Client: The target is the RNA polymerase sigma24 factor from Actinomycetes, or perhaps one domain of it. The binder is a 76-residue minibinder.
Target sequence: MTPEQSYREYVGGNLDRLRRTAFLLCGDWHTADDLVSTVLVKLYRHWKRANGVEHLDAYVRRMLMRAWLDERRRPWRRETATAALPEPVATPGPDADRRLAVLSLLAELPPRRRAVLVLRYFCDLSVEETAEAMGCSEGTVKSQTARALDSLRADLSEGEALWI
Starting binder sequence: MKKFSELTKEEKEEIRLKGGGKGYILIMIFDYLIETDEKLSEEEVKEYLKYLEKYKDFFTEEQLEEMKELLEKKRK

This is the structural model for those sequences.
Amino acid sequence: MTPEQSYREYVGGNLDRLRRTAFLLCGDWHTADDLVSTVLVKLYRHWKRANGVEHLDAYVRRMLMRAWLDERRRPWRRETATAALPEPVATPGPDADRRLAVLSLLAELPPRRRAVLVLRYFCDLSVEETAEAMGCSEGTVKSQTARALDSLRADLSEGEALWI
Amino acid sequence: MKKFSELTKEEKEEIRLKGGGKGYILIMIFDYLIETDEKLSEEEVKEYLKYLEKYKDFFTEEQLEEMKELLEKKRK
Repeated sequence: MTPEQSYREYVGGNLDRLRRTAFLLCGDWHTADDLVSTVLVKLYRHWKRANGVEHLDAYVRRMLMRAWLDERRRPWRRETATAALPEPVATPGPDADRRLAVLSLLAELPPRRRAVLVLRYFCDLSVEETAEAMGCSEGTVKSQTARALDSLRADLSEGEALWI
Repeated sequence: MKKFSELTKEEKEEIRLKGGGKGYILIMIFDYLIETDEKLSEEEVKEYLKYLEKYKDFFTEEQLEEMKELLEKKRK
């Protein structure tokens, strides 16, 4: 199998998972797909090394987290996103509506806290695996988790009026 | 009947989808409490017990009983 064939097979088998993780981080598919494209370009450039690592999925998650956190730390672009949304929700299915409610909750969090919750509870990573993916200590993962959950507890005490 | 601590990833995801945002928050909180040795103040335990009663339809009675027992173990 050529390196290019192995790359395409990895991407083909993992793209949906990568896009969903990026979507939970970014809050919209357009931004998420831009992030994923950045990761896939970097993965392709480093494919020989990446394909040789013991835990390729962990390697790729670290690339995604680095790309996402670097975008948030660098000079920022602020936007035009106040216009009416150009994309109607693709389907009116109940799963889509419930995912929008989750995105609203995650969007209230600062980037690092959002990333910790996504990795810990949507990707089911351990504290250790989350720390590795984020490039921080396990103590930082634990403290960020506690802070993120404290921020979200307010939504538990609110009435049904949110309908989300 | 399964206890909350015995739920698989997929079974937890079903609760998350059923409960929407509230379901996601409750799952994350109780997974956190299972994984940590953090103790809870009396006020925190009362708060979480109130949430379990408010959102009891997300869980079975056996799951709710285990979750209540977990909160009692965490009480300072």
How does this starting design sit on the target?

Consultant: Mostly through its second helix, with help from the first and third. The structures and the verdicts on binding are all computed from modelled interfaces; nothing here is measured. On binder helix 2, Y24, I25, L26, M28 and Y32 lie against a largely greasy target surface that includes V102, L105, L117, L149, L152 and L156. Charged pairs surround it: binder K9 with target D124, binder E35 with target R120, and binder E47 with target R153. On helix 3, binder Y48 and Y51 cover target R153, L156 and S157.

Client: The first step is I29->R, in helix 2. Is it beneficial, detrimental or neutral?

Consultant: Beneficial, and the predicted gain is large. I29 makes only slight contact with target L149 and L156. R29 lies against L149 and forms a salt bridge with target D150, although target R153, also positive, is close by. Likely reason: a charged side chain suits this rim, with an acid in reach, better than a loosely placed greasy one. Binder Y32 also gains an H-bond to the backbone of target K142. The working design now carries R29.

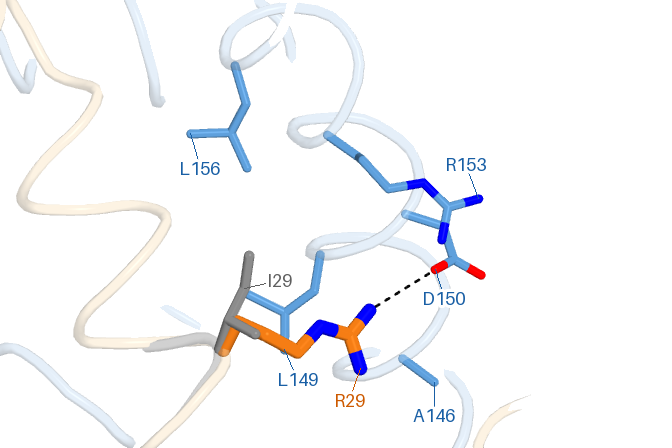
I29->R on the binder, with the old side chain gray, the new one orange, and target A146, L149, D150, R153 and L156 blue. In every panel, a dashed line is a polar contact in that particular model; the text counts only contacts that most of the models share.

Client: Next come two mutations in helix 2 together, G21->A and Y32->F. Are they bad news for binding?

Consultant: No, good news: predicted binding rises plainly. Y32 rests on target T145 and L149 and H-bonds to the backbone of K142. F32 gives up that bond but packs against K142, T145, A146 and L149. A plausible inference is that fuller greasy contact outweighs the lost H-bond. A21 touches target A101 and L105 as lightly as G21 does, and the two mutations can't be credited separately. Both stay in the working design.

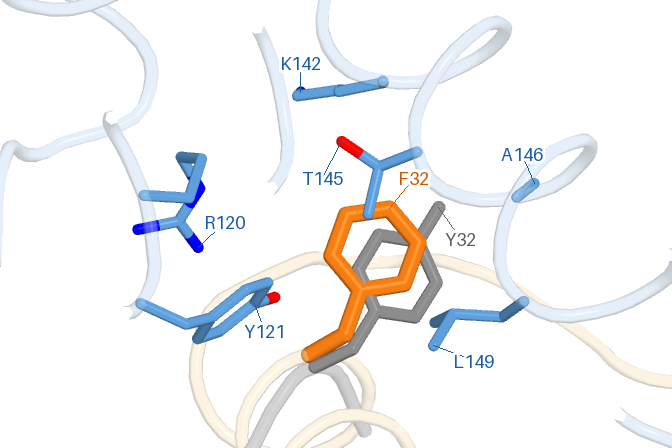
Y32->F on the binder, beside target R120, Y121, K142, T145, A146 and L149.

Client: Now T36->V, in a loop, with K54->H, in helix 3. Would they compromise the binder's hold on the target?

Consultant: Very likely; the predicted loss is large, and the working design stays as it was. The model no longer settles on a reliable pose. Before the change, T36 only grazes target K142, while K54 forms a salt bridge with target E160. Histidine is a weaker partner for an acid because it is mostly uncharged at neutral pH, which may contribute, but the pair leaves the blame open.

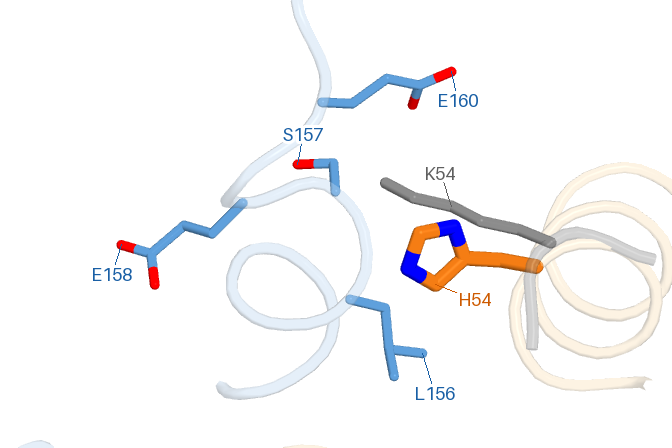
K54->H on the binder, laid onto the earlier design's pose, near target L156, S157, E158 and E160.

Client: K9->E, in helix 1, is the next step. Does it weaken or strengthen the association?

Consultant: It weakens it, by a wide predicted margin, so K9 remains. K9 packs against target D124 and pairs with its negative charge. E9 would set one acid against another, and repulsion is the likely reason that no dependable pose emerges.

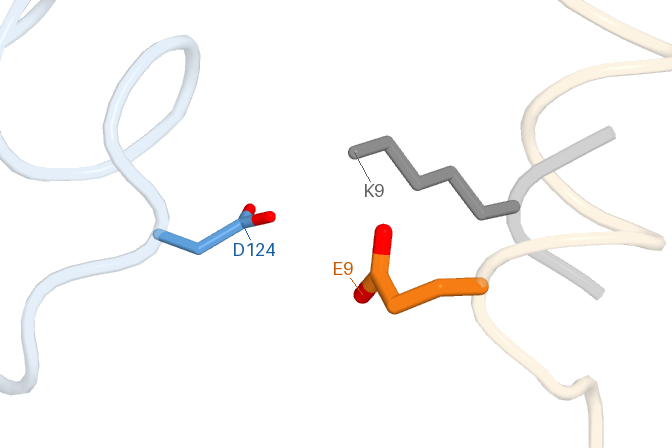
K9->E on the binder, facing target D124.

Client: What about E35->Q, in helix 2, with Y51->F, in helix 3? Do they improve, impair or maintain binding?

Consultant: They likely impair it, and severely. The working design keeps E35, which has a salt bridge with target R120, and Y51, which packs on target R153, L156 and S157. Q35 has no charge to offer R120, which may matter. F51 loses only a hydroxyl, yet the model finds no trustworthy pose for the pair, and its contacts can't say which mutation is responsible.

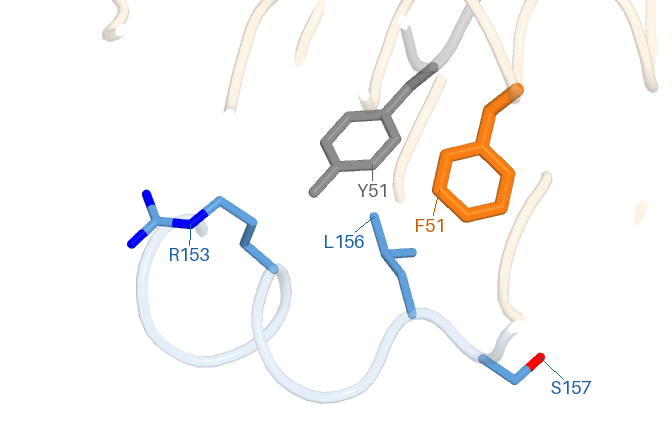
Y51->F on the binder, near target R153, L156 and S157.

Client: Then Y24->W with F32->M, both in helix 2. Which label fits: beneficial, detrimental or neutral?

Consultant: Detrimental, with a large predicted drop; neither is kept. Y24 lies on target V102, L105 and F122, and F32 on K142, T145, A146 and L149. The replacements are both greasy, so polarity isn't the obvious problem. Changed size and shape may be, but the docking is too uncertain to show it, and the two effects can't be separated.

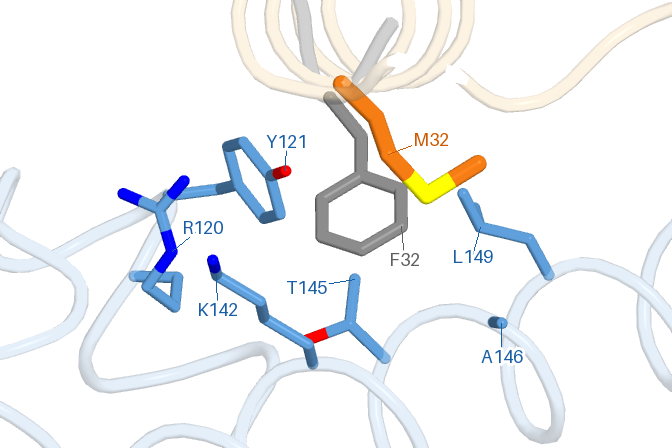
F32->M on the binder, with target R120, Y121, K142, T145, A146 and L149.

Client: Y51->L comes alone, in helix 3. Is that bad news?

Consultant: Yes, predicted binding suffers, plainly though not drastically. Y51 touches target R153, L156 and S157; L51 keeps only L156. The smaller side chain probably covers too little. Binder E44 also loses a salt bridge with R153. Y51 stays in the working design.

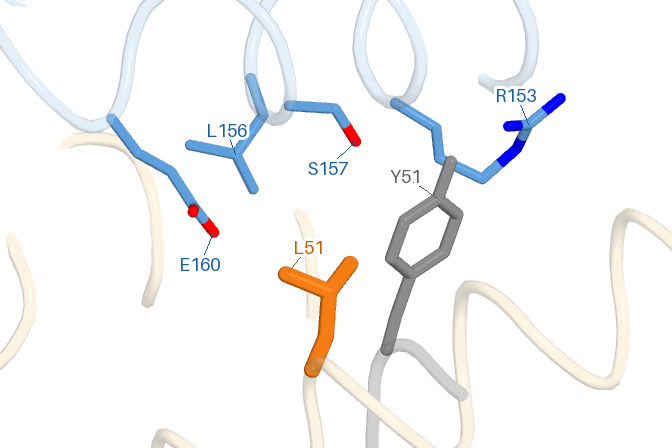
Y51->L on the binder, with target R153, L156, S157 and E160.

Client: Next, Y24->I in helix 2 and Y55->H in helix 3. Would the hold be compromised?

Consultant: Yes, and the expected loss is large, so both tyrosines remain. I24 still packs on target V102 and L105 but loses F122. Y55 packs on target L156 and H-bonds to its backbone, whereas H55 has no lasting contact with the target. The combined loss of aromatic contact is a reasonable explanation, without a ruling on either mutation alone.

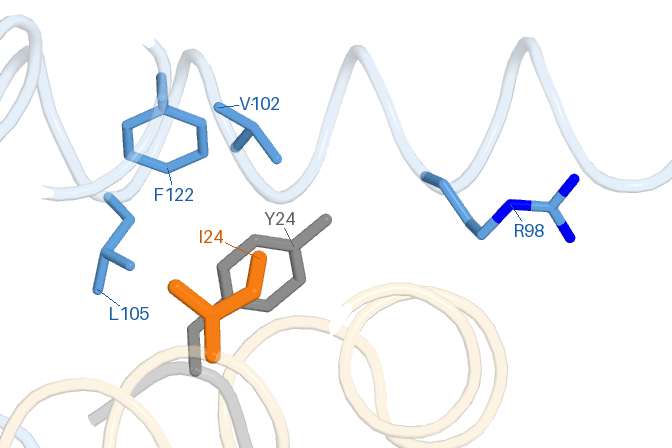
Y24->I on the binder, beside target R98, V102, L105 and F122.

Client: D31->K, in helix 2: does it weaken or strengthen the association?

Consultant: It weakens it, strongly by prediction, and D31 is retained. This is despite some apparent gains: K31 packs on target Y121, which D31 only brushes, and binder K12 gains a salt bridge with target D124. Against that, binder R16 moves close to target R99, a like charge, and two contacts disappear, L17 with R98 and Y24 with V102. Those changes don't clearly account for so large a drop.

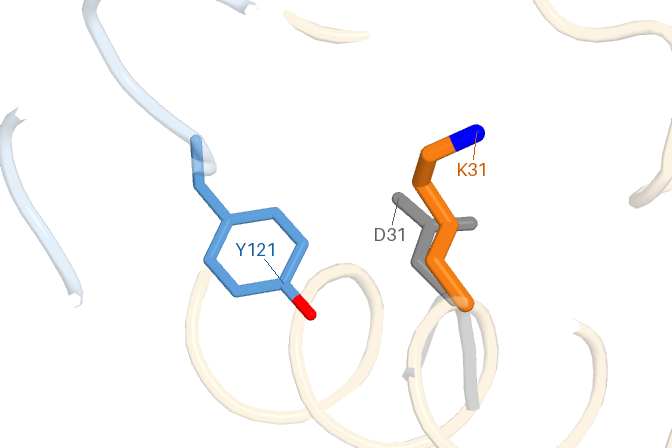
D31->K on the binder, next to target Y121.

Client: The next step pairs E13->D, in helix 1, with K46->E, in helix 3. Do they improve, impair or maintain binding?

Consultant: They likely improve it, by a plain margin, and both join the working design. The contacts explain little. E13 has no steady target contact, and D13 just reaches target R98. Position 46 touches nothing before or after, and binder L17 loses its contact with R98. Neither mutation can claim the gain.

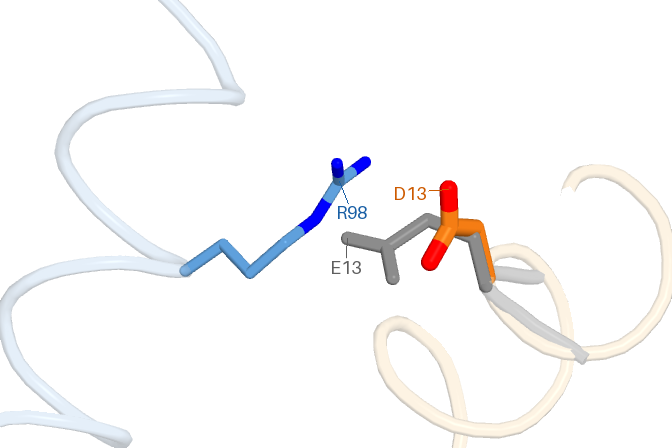
E13->D on the binder, near target R98.

Client: Y51->D, in helix 3, on its own: beneficial, detrimental or neutral?

Consultant: Detrimental, by a large predicted margin; Y51 stays. D51 does form a salt bridge with target R153, but Y51's packing on R153, L156 and S157 goes. The pose shifts, and binder Y24, I25 and L26 each lose a contact. One new charge pair probably can't replace the broad aromatic contact.

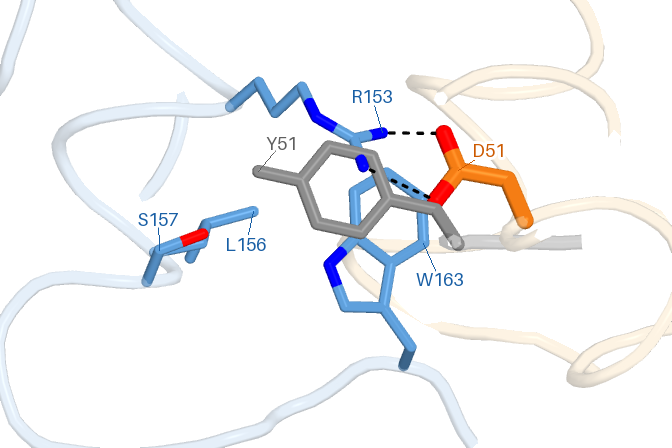
Y51->D on the binder, with target R153, L156, S157 and W163.

Client: And D31->Y, in helix 2, combined with Y51->D? Is that bad news?

Consultant: Yes, binding is predicted to suffer badly, and the working design is unchanged. Y51->D is harmful enough alone to account for this, so the step says little about Y31. D31 itself only grazes target Y121, and the model offers no reliable position for the new side chains.

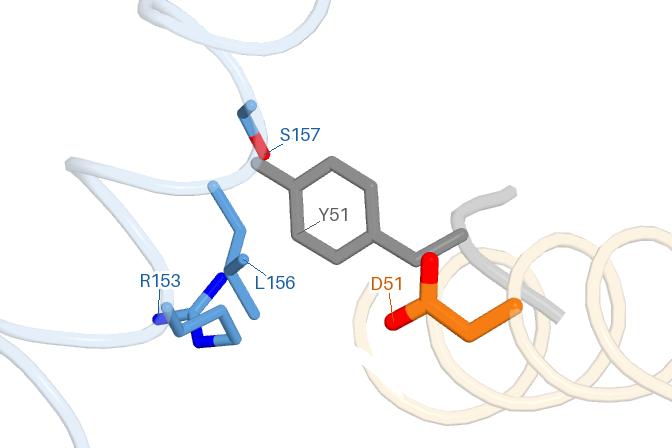
Y51->D on the binder, from the pair with D31->Y, near target R153, L156 and S157.

Client: Now D31->S, in helix 2, with K54->E, in helix 3. Would they compromise the hold?

Consultant: Very probably, with a large predicted loss; neither is adopted. S31 touches target Y121 as faintly as D31 does. K54 H-bonds to the backbone of target L156 and E158, while E54 makes no steady contact. A negative side chain near acidic E158 is a likely handicap. The pose also shifts, costing I25, L26 and Y48 contacts, though R29 regains its salt bridge with D150. The pairing still leaves some doubt.

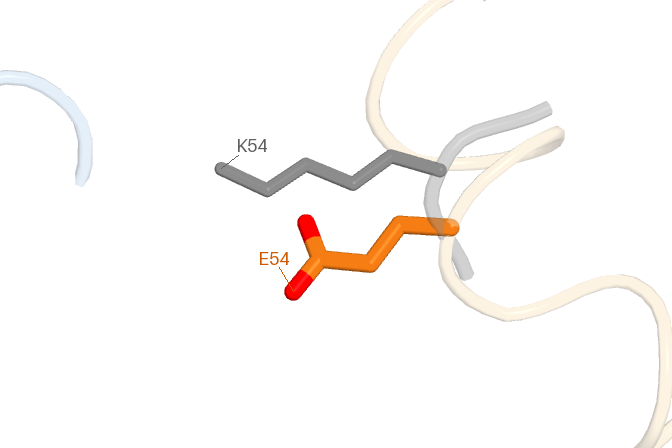
K54->E on the binder, with the old binder laid onto the new pose and no target residue close enough to be drawn.

Client: Y48->V, in helix 3: weaker or stronger association?

Consultant: Weaker, and by a lot in the prediction, so Y48 is kept. It packs on target R153 and L156. Valine is smaller and has no ring, so it probably can't cover both, and the modelled pose becomes unreliable.

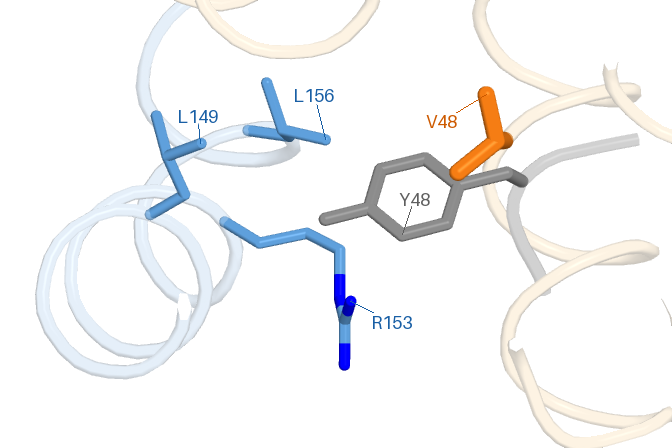
Y48->V on the binder, with target L149, R153 and L156.

Client: F32->G, in helix 2: does it improve, impair or maintain binding?

Consultant: It likely impairs it, severely, and F32 remains. Glycine has no side chain to fill the space against target K142, T145, A146 and L149. That loss probably explains why the model can't place the binder with confidence.

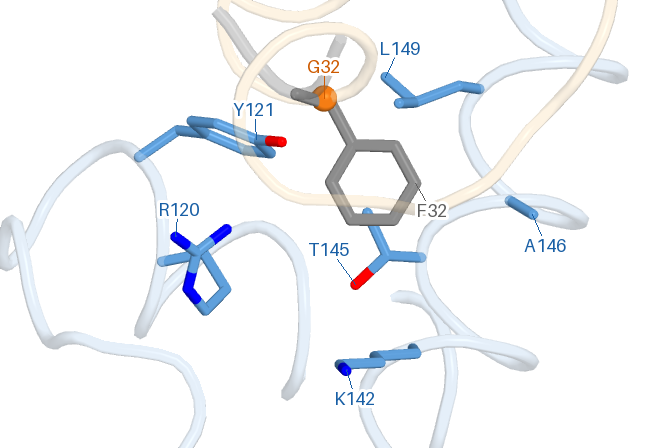
F32->G on the binder, beside target R120, Y121, K142, T145, A146 and L149.

Client: Which label suits I25->R, in helix 2?

Consultant: Detrimental, with a large predicted loss; I25 stays. It sits against target L105, L152, D155 and L156. Although D155 is acidic, the other three are greasy, and a long charged side chain is likely a poor fit among them. No firm pose results.

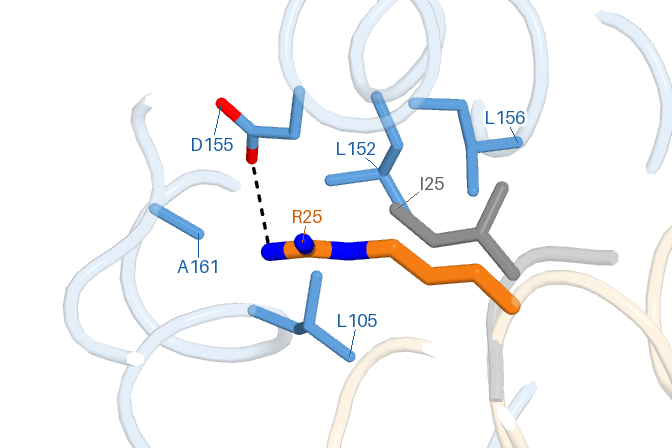
I25->R on the binder, near target L105, L152, D155, L156 and A161.

Client: F32->I, in helix 2, with K54->R, in helix 3: bad news for binding?

Consultant: Yes, predicted binding falls sharply, and neither is carried forward. I32 is greasy but lacks the flat ring that F32 lays on target K142, T145, A146 and L149, which may be the cost. R54 keeps the positive charge of K54, yet without a dependable pose its share can't be judged.

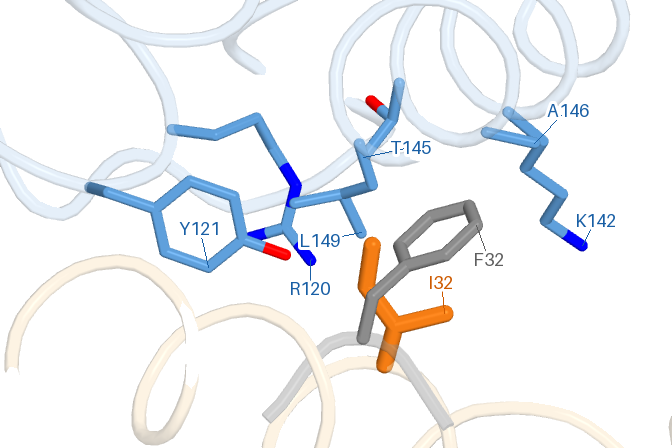
F32->I on the binder, with target R120, Y121, K142, T145, A146 and L149.

Client: Which design is the overall best, then?

Consultant: The working design carrying E13->D, G21->A, I29->R, Y32->F and K46->E, predicted to bind far better than the start.
Final binder sequence: MKKFSELTKEEKDEIRLKGGAKGYILIMRFDFLIETDEKLSEEEVEEYLKYLEKYKDFFTEEQLEEMKELLEKKRK

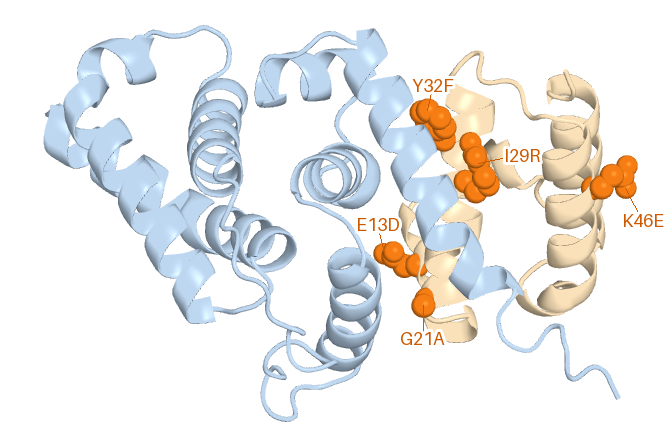
The whole final complex, with the target pale blue, the binder pale orange, and the side chains that differ from the start as orange spheres.

Client: What does this target want from a binder?

Consultant: The predictions favor a greasy helix 2 at the center. Keep I25 against target L105, L152 and L156, and avoid a charge there. Keep an aromatic at 32: glycine alone fails, and methionine and isoleucine fail in pairs. Y24 looks worth keeping, though its replacements were only tried in company. L26 and M28 also make greasy contacts, but were never varied.

On helix 3, favor large aromatics at 48 and 51 to cover target R153 and L156. Valine at 48, and leucine or aspartate at 51, are each predicted to cost binding alone. Y55 and K54 reach the backbone near L156; keeping them is sensible, but the evidence comes from pairs.

Around the edge, match charges: a positive residue at 9 for target D124, and probably a negative one at 35 for R120. Arginine at 29 suits the rim near L149 and D150. Leave D31 alone; lysine there is predicted to be costly, for reasons the contacts don't settle. Above all, don't trade broad packing for a single new salt bridge, as Y51->D does.